Interviewer: What chemical problem does this site pose for a binder?

Designer: The target is a thioesterase domain-containing protein from Nocardiopsaceae, and the site mixes hydrophobic side chains and exposed strand backbone with both acidic and basic residues. A binder must cover that surface while compensating the polar groups for the water they lose. The structures and binding changes here all come from a computational model, not from measurement.

Interviewer: The target sequence is: MQEGTSVETPTGQRHVFLGHVRFADLDPLNHVNNVRMLTYLEDARISLLRWDDADSSSRFGDVVVARHEVDYLRPLQMRRDPFRVETWVTEIRNASFTVRYEILDDDAVYLKALSVLVAYDLAQQRPRRLSPEERAHLARYYLP

The starting minibinder, 69 residues long, is: GLTAAEGLAELPERVQRLVRHPFRRARDPRQLRNLRRQVKEFMDLSPEEKAKVDAFFDERIAEVEAENQ

The two are predicted to dock like this:
Amino acid sequence: MQEGTSVETPTGQRHVFLGHVRFADLDPLNHVNNVRMLTYLEDARISLLRWDDADSSSRFGDVVVARHEVDYLRPLQMRRDPFRVETWVTEIRNASFTVRYEILDDDAVYLKALSVLVAYDLAQQRPRRLSPEERAHLARYYLP
Amino acid sequence: GLTAAEGLAELPERVQRLVRHPFRRARDPRQLRNLRRQVKEFMDLSPEEKAKVDAFFDERIAEVEAENQ
């Protein structure tokens, strides 16, 4: 980290989303269903992409998922307290970017994953370039 | 006020376990505000516990803002 304070934002950080196991997510073995774990990743990703600033004119445009890779490391069970989904960006290209995830708590990492996302123009049904504003937003979470 | 370590220890243990690592890593006040909001919204905390969470996060946010000047 650079010494001395500057007006520039520090290097990127992991986004933290607090997820909850719902009773409906469990399989008969009392483990969260593997497909349901993808919905936790989606929730975290949507949260990462959301513009939290007061500027109501800015928002992340549409994206589509081109690819997931998922490692299921440990079963996640019913619990009272939330787990974390930590998400960060490892690559930013002209029309796509890659995010990585961990589902974890203090005891374990339950899942590691990545997603390749493509900026998409829904009206024209084709890929689009990431805007400078979108790139700046992703940079908040950039950890190559 | 309290140091970051002392403030963390005053939080409910459930909250400590959830936030200790992201809290130490955070360098962006927005991330801290977002985390605080989620903890208060989803952890079923008493008003007294919520006040402790607020005090803890306010202190850390102020530290990070000062470091980023």

Each mutant is compared with the best design so far, the parent sequence. Would the binder mutation Q31→D help or hurt the interaction?

Designer: It is predicted to help greatly, and it is carried forward. In helix 3, Q31 hydrogen-bonds to the backbone of target R14 and rests against H15. D31 instead hydrogen-bonds to target Q13 and Y141 and forms a salt bridge with R140, which binder D28 now pairs with too. Placing acids around that arginine probably explains the gain.

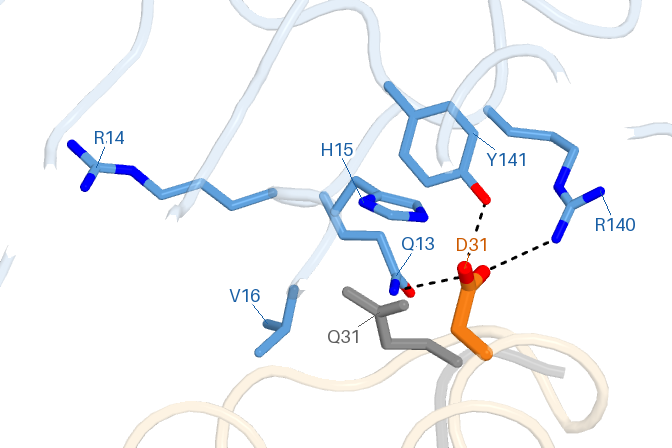
Q31→D near target Q13, R140 and Y141, with the old side chain gray, the new one orange and target residues blue. Here and below, any dashes link polar atoms that lie close in one sampled model; the text follows the consensus of the predictions, so the two can differ.

Interviewer: Does R14→Y retain, exceed or fall short of the parent sequence's binding?

Designer: It falls far short in the prediction. Binder R14, in helix 2, forms a salt bridge with target D81. Tyrosine still touches D81 but has no charge, so the pairing seems valuable despite the like charge of target R80 nearby.

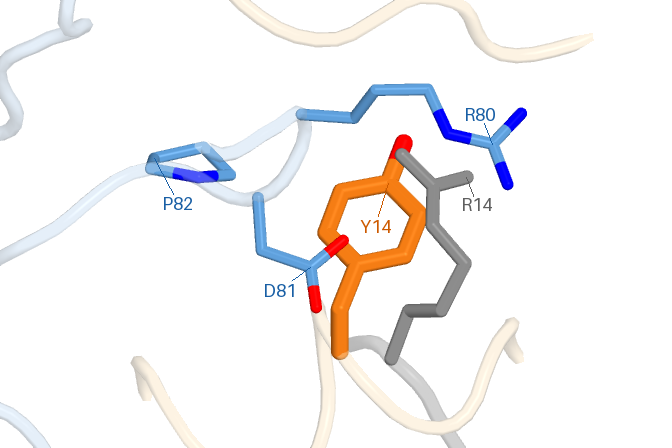
Binder R14→Y beside target R80, D81 and P82.

Interviewer: Does binding get better or worse with L18→V?

Designer: Most likely neither, by the model, so leucine stays. Binder L18, in helix 2, lies against the target's own L18 and P82, and its backbone hydrogen-bonds to target R84. Valine loses that bond but keeps the hydrophobic contacts, which suggests they matter more.

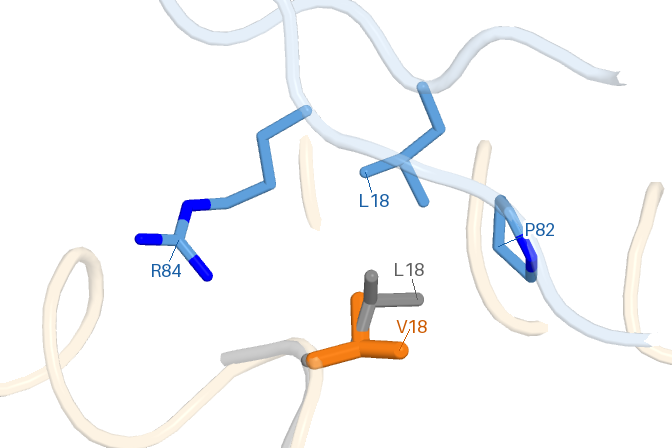
Binder L18→V with target L18, P82 and R84.

Interviewer: Rate D28→E: helps, hurts or neutral?

Designer: It hurts predicted binding. From a binder loop, D28 pairs with target R140 and bonds through its backbone to Q13. Glutamate only grazes them, and binder D31 loses its packing against target Y141. The charge is unchanged, so the extra methylene probably spoils the geometry.

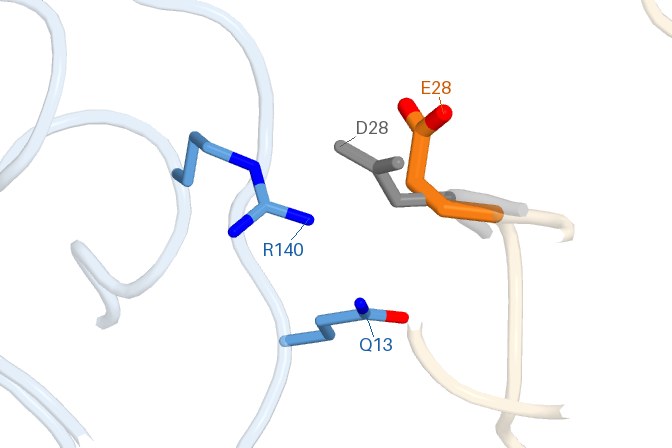
D28→E beside target Q13 and R140.

Interviewer: Would L18→E help or hurt?

Designer: It is expected to hurt badly. Glutamate makes little contact with target L18, P82 or R84, all of which leucine engages, and binder D31 loses its hydrogen bond to target Q13. Since valine is tolerated, the likely problem is a carboxylate facing a hydrophobic patch.

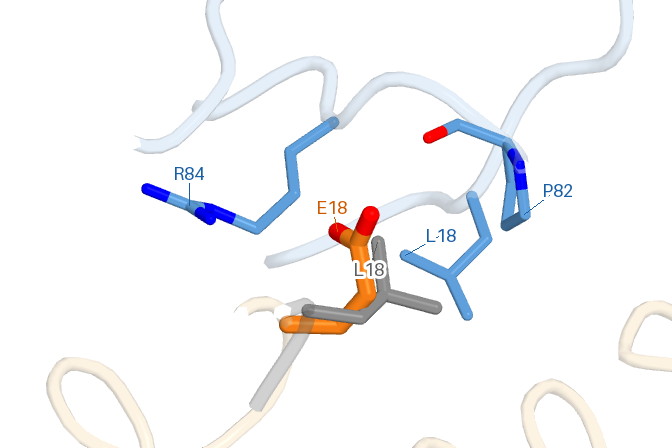
Binder L18→E with target L18, P82 and R84.

Interviewer: Does the mutant with Q38→Y and M43→K match, exceed or fall short of the parent sequence?

Designer: Its computed binding falls far short. Q38, in helix 3, hydrogen-bonds to the backbone of target V16 and L18 and sits against F17, while M43, in a binder loop, touches target P82. The mutant cannot be placed reliably, so its contacts are unknown. Tyrosine may be unable to replace the amide's bonds, but either mutation could be responsible.

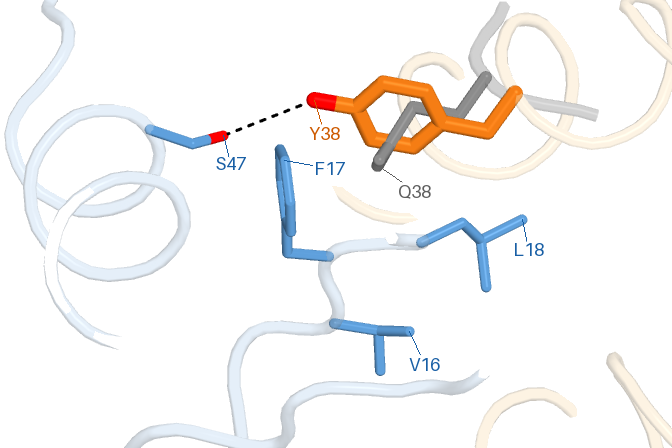
Q38→Y near target V16, F17 and L18.

Interviewer: Is binding better or worse with D31→N?

Designer: Worse, the model says. Asparagine keeps the hydrogen bond to target Q13 but loses the contacts with Y141 and the salt bridge to R140. It is nearly the same size as aspartate, which points to charge as the useful property here.

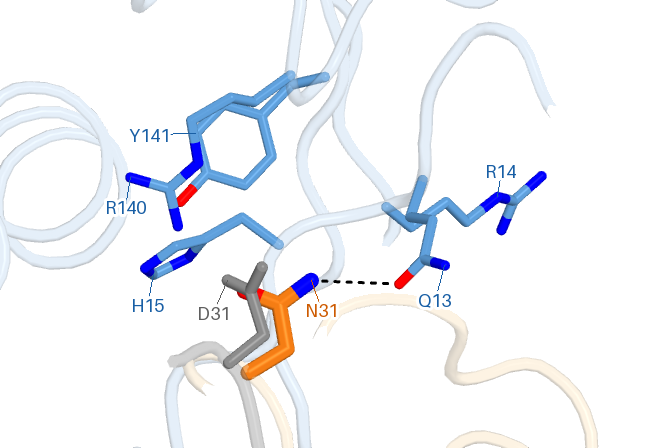
D31→N among target Q13, R140 and Y141.

Interviewer: How do you rate R14→Y together with R30→Y?

Designer: The pair sharply hurts predicted binding. In the parent sequence, binder R14 pairs with target D81, and R30, in helix 3, pairs with target D53. Tyrosines cannot form those salt bridges, though no dependable structure shows what they do instead. R14→Y is very damaging alone, so this says little about R30→Y.

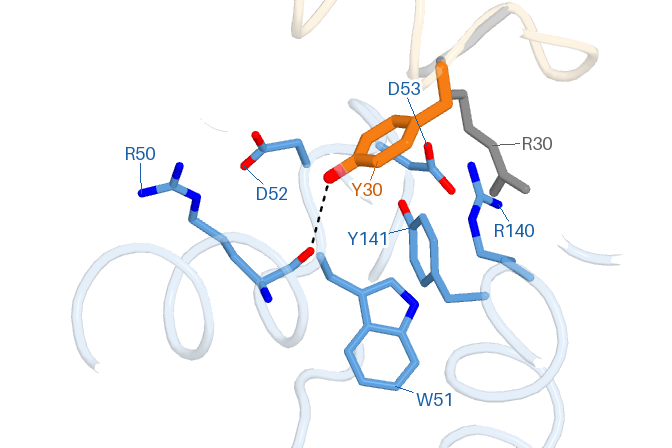
R30→Y near target D52, D53 and R140.

Interviewer: Would R30→K with L35→A help or hurt?

Designer: Hurt, by a wide margin in the model. K30 lies against target R50, W51 and D52, without arginine's salt bridge to D53. Also in helix 3, L35 covers target L18, whereas alanine makes no lasting contact. The binder shifts, and its R20 loses a salt bridge to target D106. Lost hydrophobic bulk and lost charge pairing are both plausible causes.

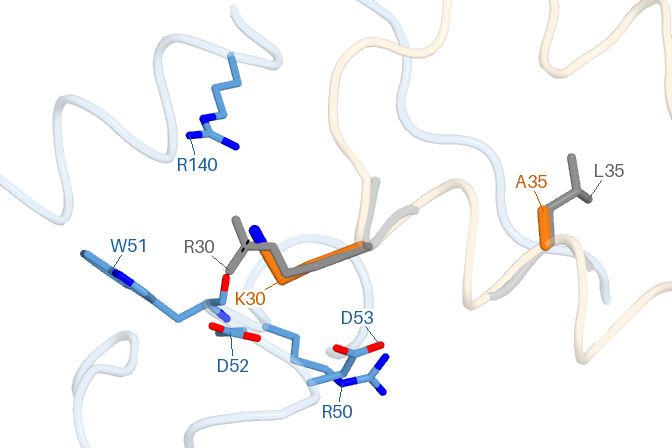
R30→K and L35→A near target R50, W51, D52 and D53, with the old binder laid onto the new pose.

Interviewer: Does L18→Y with Q38→M retain, exceed or fall short of the parent sequence's binding?

Designer: It is predicted to fall far short, and how it sits on the target is uncertain. Tyrosine may be too bulky for leucine's place against target L18 and P82, and methionine lacks the amide that bonds to the target's strand backbone. The effects cannot be separated.

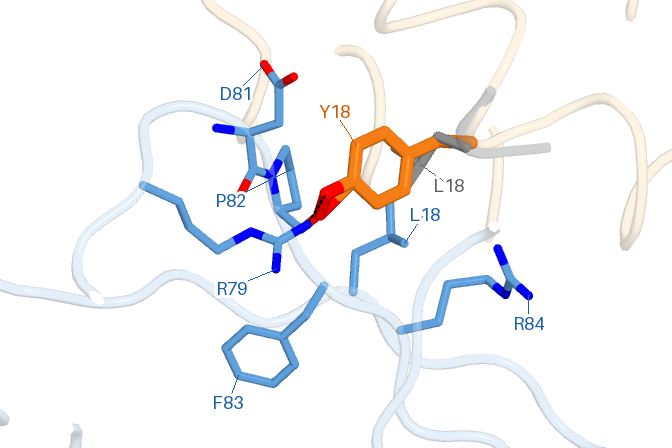
Binder L18→Y near target L18, P82, F83 and R84.

Interviewer: Does binding get worse or better with F42→N?

Designer: Neither, as far as the model can tell, so the parent sequence stands. F42, in helix 3, leans on target H20. Asparagine keeps that contact and adds side-chain and backbone hydrogen bonds to it. These may simply offset the lost aromatic surface.

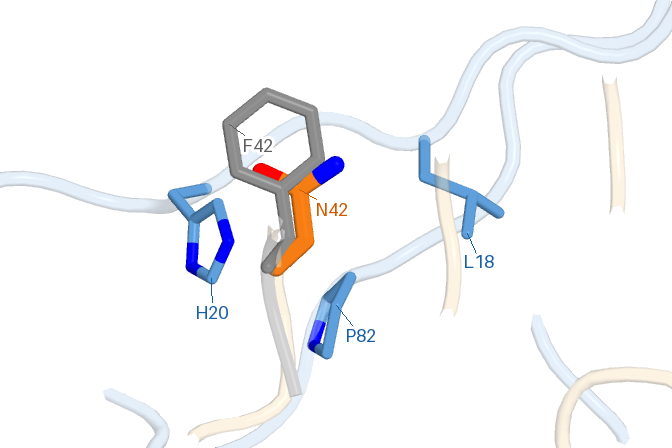
F42→N with target L18, H20 and P82.

Interviewer: Is D28→A helpful, harmful or neutral?

Designer: Very harmful to computed binding. Alanine loses the salt bridge to target R140 and scarcely reaches Q13, and binder D31 again stops packing against target Y141. Taken with the milder loss for glutamate, this suggests the position needs both an acid and the short reach of aspartate.

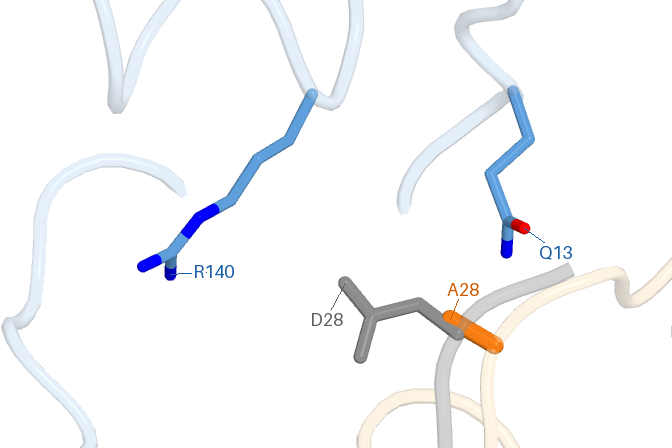
D28→A beside target Q13 and R140.

Interviewer: Would F42→K help or hurt the interaction?

Designer: It is predicted to help, and it joins D31 in the parent sequence. Where phenylalanine only rests on target H20, lysine bonds to H20 through its own backbone, lies along target L18 and hydrogen-bonds to that leucine's backbone. Asparagine bonds to H20 without benefit, so reaching target L18 is the likelier source of the gain.

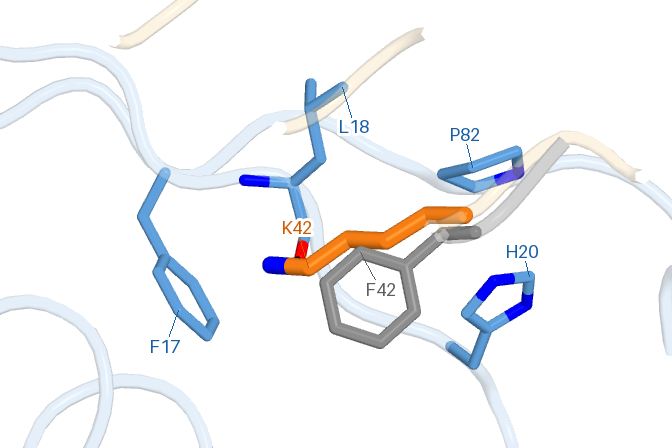
F42→K with target F17, L18, H20 and P82.

Interviewer: Does R30→M with N34→E match, exceed or fall short of that parent sequence?

Designer: Its modelled binding falls short. Methionine touches target D53 instead of R140, removing a like-charge contact. In helix 3, N34 only skims target H15, V16 and S47, and E34 only skims target R50. These contacts do not clearly explain the loss.

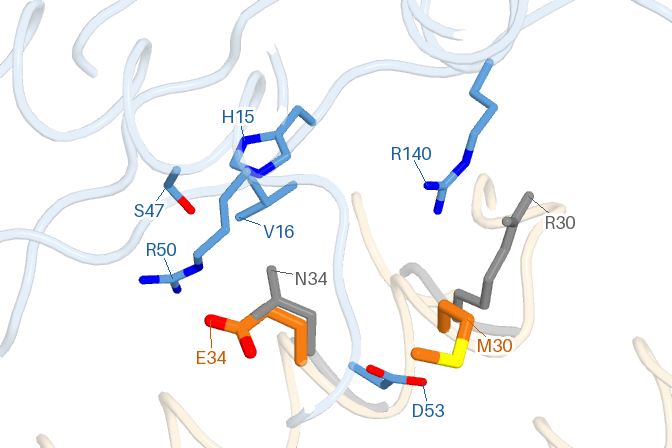
R30→M and N34→E near target H15, R50, D53 and R140.

Interviewer: Is binding better or worse with F23→S and E59→A?

Designer: Better, according to the prediction, and both are carried forward. Neither position 23, in helix 2, nor position 59, in helix 4, contacts the target consistently before or after. Elsewhere, binder R17 gains contact with target D106, while binder P22 leaves target V16 and binder R27 loses a hydrogen bond to target G12. None of that accounts for the gain, and neither mutation can take the credit alone.

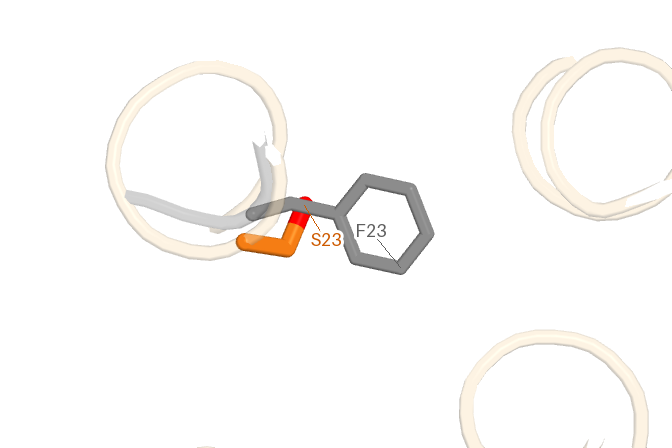
F23→S, with no target residue close enough to be drawn.

Interviewer: Rate R27→Q with D28→P: helps, hurts or neutral?

Designer: It hurts severely in the model. Both original loop residues bond through their backbones to target Q13. Q27 bonds to the backbone of target R14 instead, while P28 merely touches target Q13 and cannot pair with R140. Binder R25 also loses its salt bridge to target E86. The result fits the other replacements of D28, though R27→Q may contribute.

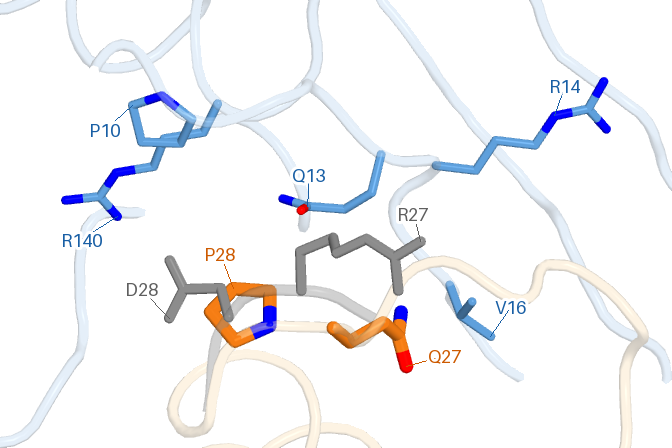
R27→Q and D28→P near target Q13, R14 and R140.

Interviewer: Which design ranks best overall?

Designer: The one carrying F23→S, Q31→D, F42→K and E59→A. Its predicted binding is far better than the start's, and its interface is modelled with confidence. Its sequence is: GLTAAEGLAELPERVQRLVRHPSRRARDPRDLRNLRRQVKEKMDLSPEEKAKVDAFFDARIAEVEAENQ

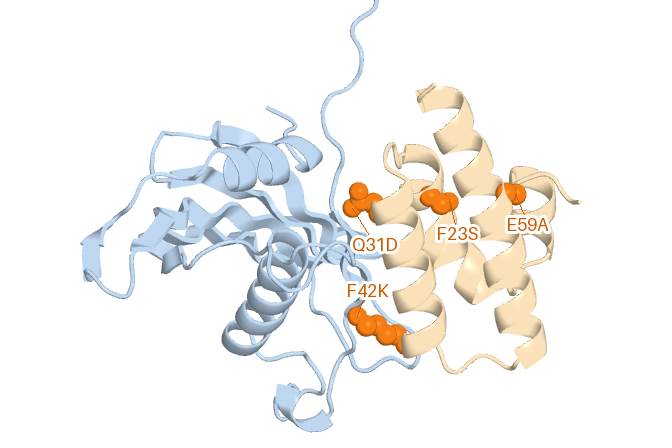
The whole final complex, with the target pale blue, the binder pale orange and side chains that differ from the start as orange spheres.

Interviewer: What does this target want from a binder?

Designer: The predictions favor aspartates at binder positions 28 and 31, around target R140, and arginine at 14, opposite target D81. They favor a modest aliphatic side chain at 18, leucine or valine, against target L18 and P82, and lysine at 42 to reach the target's strand backbone.

Binder Q38, with its amide on that strand, and L35, covering target L18, look worth keeping, as does R30, though the evidence for all three comes from combined mutations. Binder R17, R20 and R25 pair with target D107, D106 and E86, but no mutant tests them.

The predictions argue against lengthening the acid at 28, removing the charge at 14, 28 or 31, or setting a carboxylate against the hydrophobic patch at 18.